Interviewer: What is the starting design, and how does it sit?

Designer: It is a 77-residue minibinder against a YokE-like PH domain-containing protein from Mesoplasma. Every structure and outcome here is computed, with no affinity measurements behind it.

Interviewer: The target sequence is: MIFDLEKMLYLIVGSIDNEPWLLLLTDQRIIMIQKETEMGSFIQQYGLEEVNDLKLDSFGKIAALTFIFENKSLIKVDYLSLKQANEFGRLLVEAIENWTNKLDQFLV

The starting binder is: NPSPAFGKTLTSAQFAFIIEMIERFIRSQEEKGEGSEASFYKFADEFQEVLAEAEDADDLIEKLGELYRKYIEEEEQ

In silico complex, binder last:
Amino acid sequence: MIFDLEKMLYLIVGSIDNEPWLLLLTDQRIIMIQKETEMGSFIQQYGLEEVNDLKLDSFGKIAALTFIFENKSLIKVDYLSLKQANEFGRLLVEAIENWTNKLDQFLV
Amino acid sequence: NPSPAFGKTLTSAQFAFIIEMIERFIRSQEEKGEGSEASFYKFADEFQEVLAEAEDADDLIEKLGELYRKYIEEEEQ
């Protein structure tokens, strides 16, 4: 991303492949920050324009979010509270809409 | 309080500083050898409260710094 200004919107913790990760939503991207492991990567990030779909599954008050990106990769984040998963998803949809509107304005 | 959808506009330097604080928190938990999920969830909950309470970017950075020091300094004692 080349924009100088960015807003932090929401942060949650979930499990990806049985490891804890921090997921940070901004008005431009999703940043996934890995608990440090011998397997390596500290940060993964995806621009909001790369998000094709988001699926929420729940059982009681526990939920999972599955992100589907334009390159067809899937990331499932488990062990979320249902409340946090719903709020993250709501804010993500709103952020994608706002980001798309900003990009359209630049294409004039 | 999750209802206010807020966003404090951050410069690239401020954003990088916050990301570095989060990474250092994660590293400090690994060095303790615990890997406690409870402290990760508690940190995320408190971080979320700061995001909701902060008035502007400077206030956000200050409050997140205090939160970070709370976790790091308590470990040193």

Designer: Two binder helices lie across the target's strands and neighboring loops. The first covers target M8, L22, I31 and I33, and the second covers target L11, V13 and P20. Binder L10, in the leading loop, forms a backbone hydrogen bond with target E6.

Interviewer: Take R27Y+Q48Y. Binder R27 forms a salt bridge with target E36, while Q48 touches target Y10 and hydrogen-bonds to the backbone of target L11. Does predicted binding rise?

Designer: No, it stays about flat, so the start remains the reference. The tyrosines rest against those same residues without the polar bonds. Added packing may offset that loss.

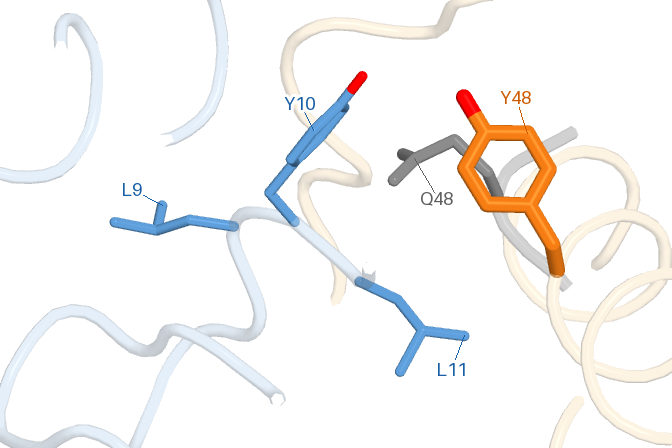
Q48Y beside target L9, Y10 and L11, with the old side chain gray, the new one orange and target residues blue. Here and below, any dashes link polar atoms that lie close in one sampled model; some don't hold up in repeat predictions, and the text doesn't count them.

Interviewer: In F15V+R27T, the binder's salt-bridging R27 changes along with F15, which contacts target E6, M8, T26 and I31. Is predicted binding lost?

Designer: No, it's gained, and this becomes the reference. V15 keeps target E6 and M8, binder I19 now reaches target I31, and T27 hydrogen-bonds to target E36. Smaller side chains may let the helix settle better, though neither mutation can be credited alone.

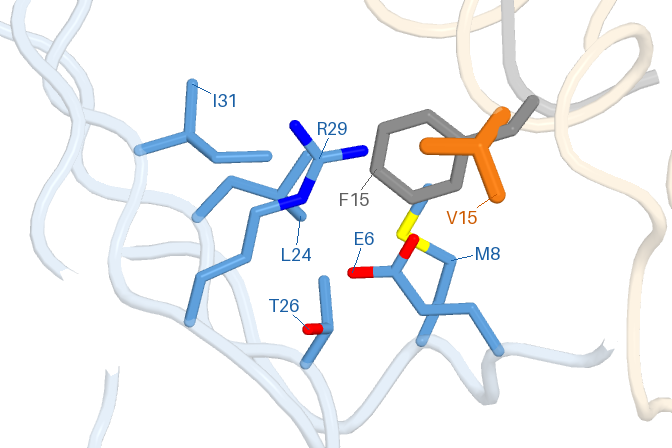
F15V among target E6, M8, L24, T26, R29 and I31.

Interviewer: Binder A44 sits against target L11. Does A44K damage predicted binding?

Designer: It does, badly, and no reliable bound arrangement emerges. A long, charged lysine probably cannot fit where a methyl group meets leucine.

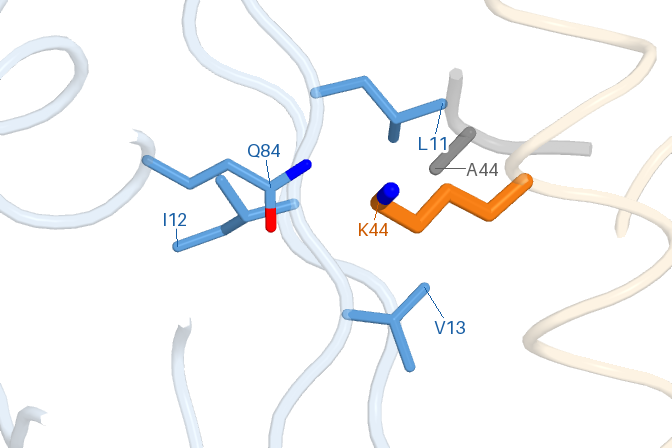
A44K near target L11, I12, V13 and Q84.

Interviewer: Binder F47 lies on target L11 and L24. With F47W, does the modelled hold change?

Designer: Yes, it weakens greatly, leaving the binder's placement uncertain. Tryptophan is also aromatic, but its larger ring system may overfill this hydrophobic spot.

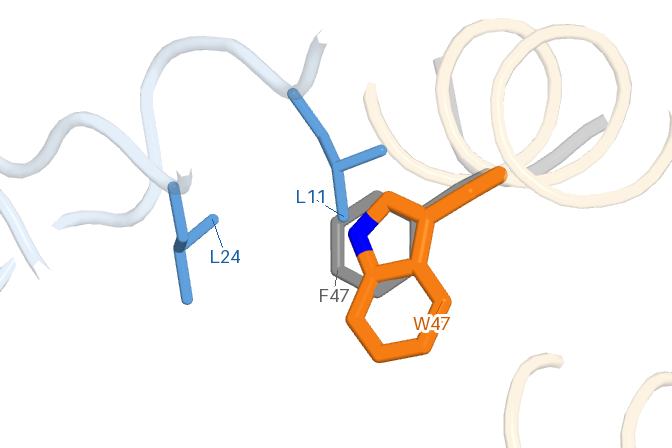
F47W beside target L11 and L24.

Interviewer: V15A+F47M alters that same phenylalanine and binder V15, which touches target E6 and M8. True or false: it favors predicted binding.

Designer: False; it strongly disfavors it, with no dependable docking. Alanine offers less surface and methionine replaces a rigid ring with a flexible chain, so either could loosen the packing.

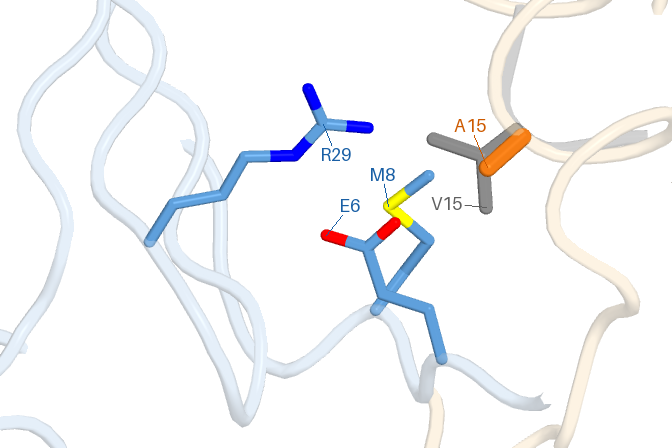
V15A near target E6, M8 and R29.

Interviewer: What is expected of S3W+L10I? Binder S3 has no lasting target contact, while L10 bonds to target E6 and rests on target M8.

Designer: Binding is likely much impaired, and the complex is poorly defined. Isoleucine's branching near the backbone might disturb the loop, but the bulky tryptophan could also be responsible.

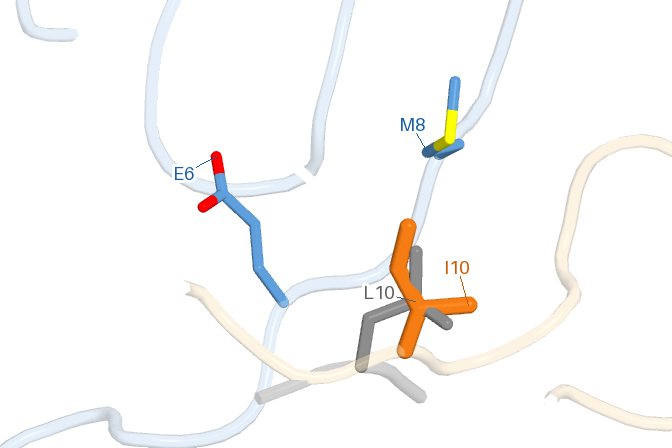
L10I beside target E6 and M8.

Interviewer: Binder E23 leans on target I43. Does predicted binding rise after E23H?

Designer: Yes, it rises, and the mutation joins the reference. H23 contacts target K35, E36 and F42. Its ring plausibly suits that loop, and it removes a negative charge near target E36.

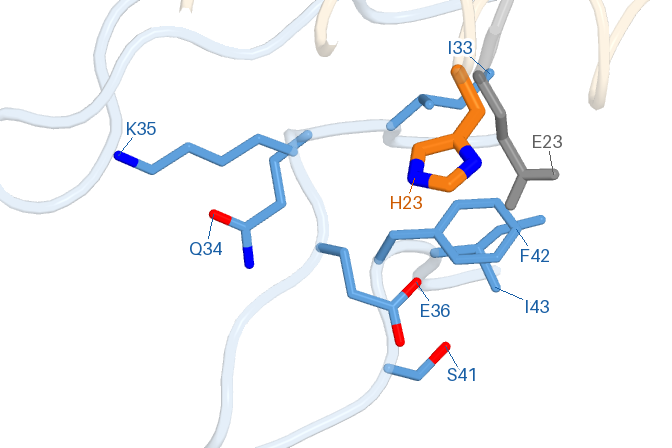
E23H with target I33, Q34, K35, E36, S41, F42 and I43.

Interviewer: Back to binder L10, against target E6 and M8. Is predicted binding lost with L10F?

Designer: Yes, it declines steeply. F10 keeps both contacts and the loop gains others, but binder I26 loses target L22, I33 and Q34. The larger ring may shift the binder, favoring the loop at the first helix's expense.

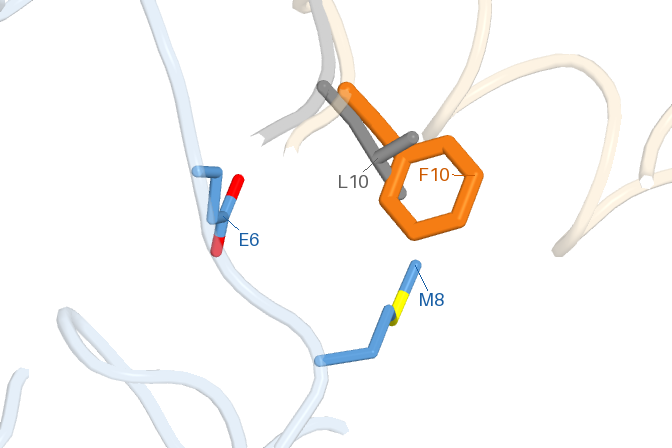
L10F next to target E6 and M8.

Interviewer: Binder E30 packs and forms a salt bridge with target K35, and binder L51 covers target M8 and L9. Does E30D+L51M damage predicted binding?

Designer: It does; binding suffers heavily. D30 retains only the salt bridge, and M51 only target M8. Binder F43 and A44 also leave target L11, and binder F40 leaves target L22. These conservative changes seem to unseat the second helix, despite new loop contacts.

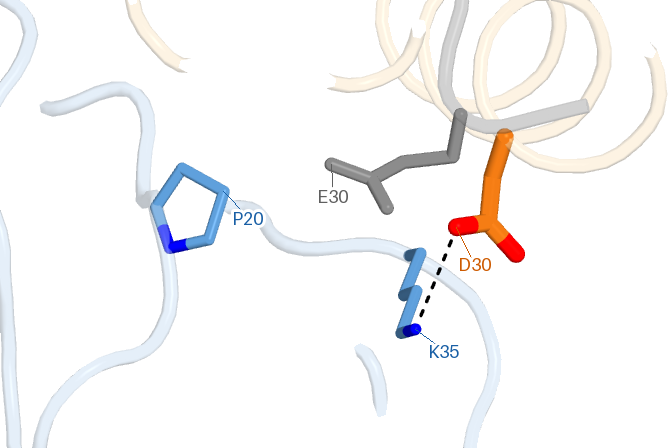
E30D near target P20 and K35.

Interviewer: Binder I19 touches target I31 and I43. If we swap in I19A, is the modelled hold different?

Designer: Yes, far weaker, with no convincing fit. Alanine presumably leaves a gap against those hydrophobic side chains.

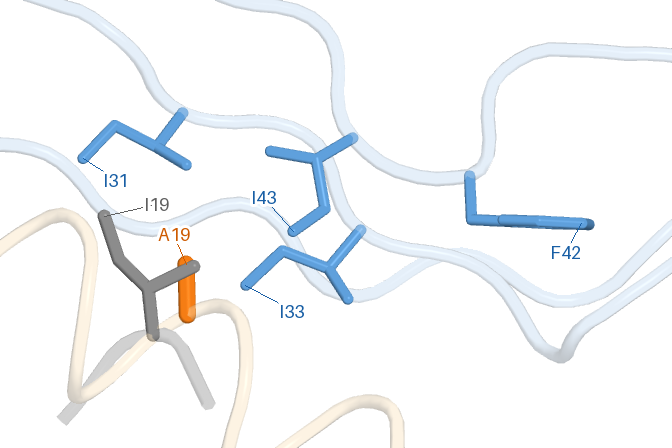
I19A with target I31, I33, F42 and I43.

Interviewer: Binder E37 has no consistent partner on the target. True or false: E37Y favors predicted binding.

Designer: False; it is essentially unaffected, and the reference stands. Y37 reaches target V13, S15 and P20 and hydrogen-bonds to that serine. The contacts don't explain why this brings no benefit.

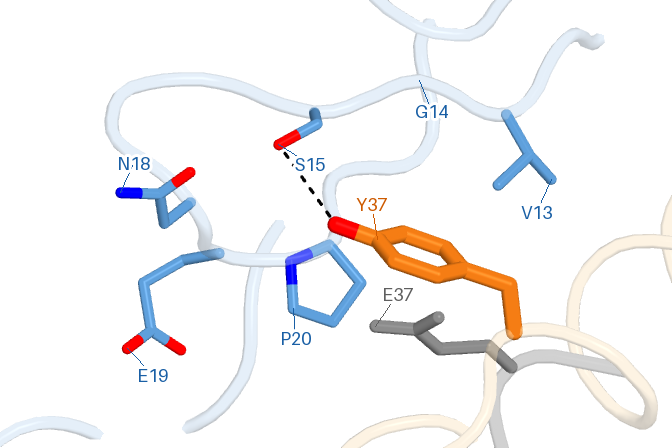
E37Y near target V13, G14, S15, N18, E19 and P20.

Interviewer: What is expected of H23I+Q48S? Binder H23 meets target K35, E36 and F42, and binder Q48 meets target Y10 and L11.

Designer: Likely a severe impairment, without a trustworthy pose. Isoleucine lacks histidine's polar ring, and serine may be too short to reach the target strand. Their effects cannot be separated.

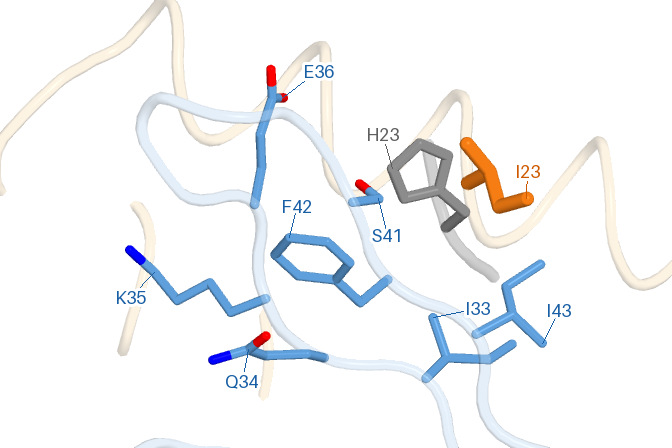
H23I with target I33, Q34, K35, E36, S41, F42 and I43.

Interviewer: Binder F43 contacts target L11 and L22, and binder A44 shares that L11. Does predicted binding rise with F43M+A44K?

Designer: No, it falls sharply, and the binder finds no clear seat. A44K does that alone, so we learn only that F43M doesn't rescue it.

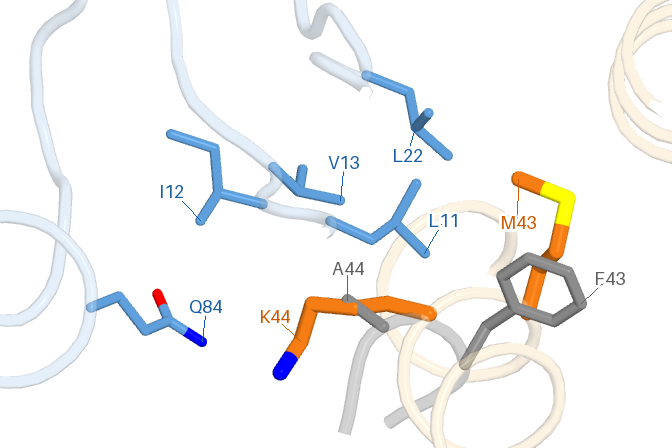
F43M+A44K near target L11, I12, V13, L22 and Q84.

Interviewer: Binder I22 and I26 both cover target L22 and I33, with I26 extending to target Q34 and K35. Is predicted binding lost with I22R+I26W?

Designer: Yes, it drops a long way, and the docking is unresolved. Burying a charge, adding bulk or both could disrupt this hydrophobic patch.

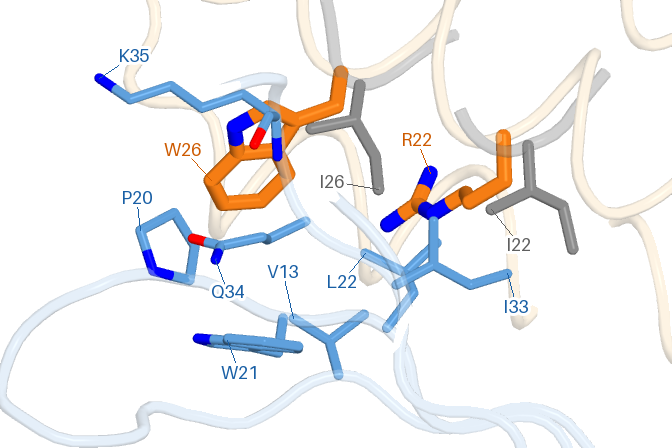
I22R+I26W laid onto the earlier design's pose, with target V13, P20, W21, L22, I33, Q34 and K35.

Interviewer: Binder A5 only grazes target K7, as binder E20 does target F42. Does A5L+E20R damage predicted binding?

Designer: It does; binding suffers, though less drastically. Binder L5 reaches target L9 and L91, while R20 finds no steady partner. The leucine might pull the loop out of place, but the cause is unclear.

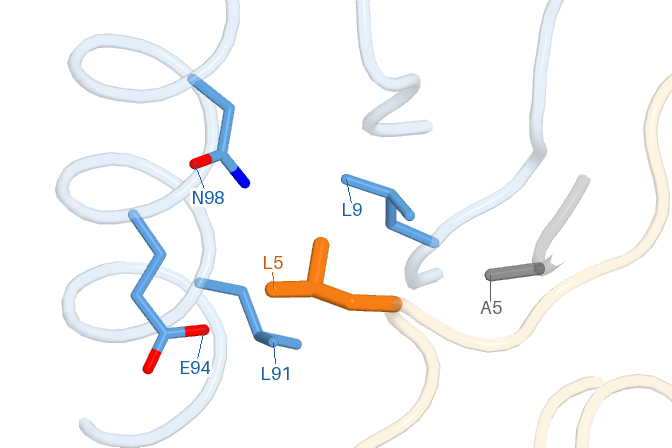
A5L with the old binder laid onto the new pose, near target L9, L91, E94 and N98.

Interviewer: Binder F40 lies on target V13, P20 and L22. Binder Q48 touches target Y10 and bonds to the backbone of target L11. Does F40L+Q48N change the modelled hold?

Designer: Yes, the candidate holds on better and becomes the reference. L40 gives up target L22, while N48 preserves glutamine's contacts. Binder T27 gains a bond to the backbone of target E36, and binder I26 trades target I33 and K35 for W21. The smaller pair may let the helices reseat, but neither mutation is isolated.

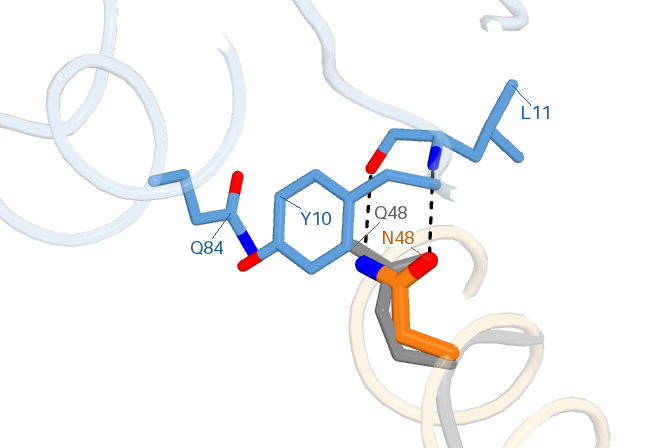
Q48N near target Y10, L11 and Q84.

Interviewer: Which design is best overall?

Designer: The one carrying F15V+E23H+R27T+F40L+Q48N. It is predicted to bind far better than the start, with a confidently modelled interface. Its sequence is: NPSPAFGKTLTSAQVAFIIEMIHRFITSQEEKGEGSEASLYKFADEFNEVLAEAEDADDLIEKLGELYRKYIEEEEQ

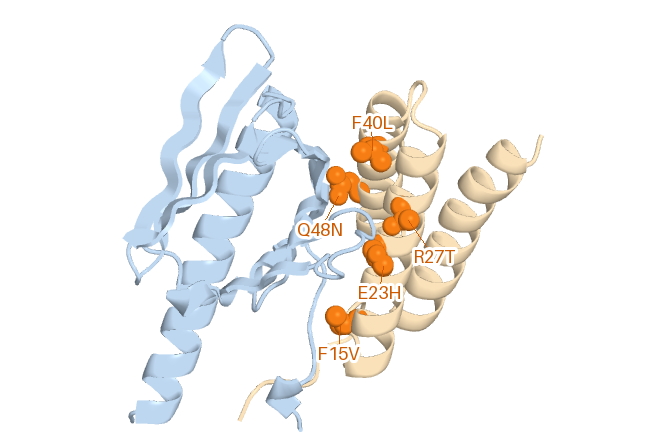
The final complex, with the target pale blue, the binder pale orange and side chains that differ from the start as orange spheres.

Interviewer: What does this target want from a binder?

Designer: The predictions favor closely fitted hydrophobic side chains. Binder L10, V15 and L51 surround target M8, while binder I19, I22 and I26 cover target I31, I33 and L22. Binder F43, F47 and the small A44 meet target L11, and binder L40 meets target V13 and P20.

Around that core, they favor compact polar residues: binder H23 and T27 bonding to target E36, and the amide of binder N48 at the backbone of target L11. They disfavor lysine at binder position 44, larger rings at 10 or 47, and trimming 19 to alanine. Extra contacts at the edges bring no predicted gain in themselves, so keeping both helices seated appears to matter more.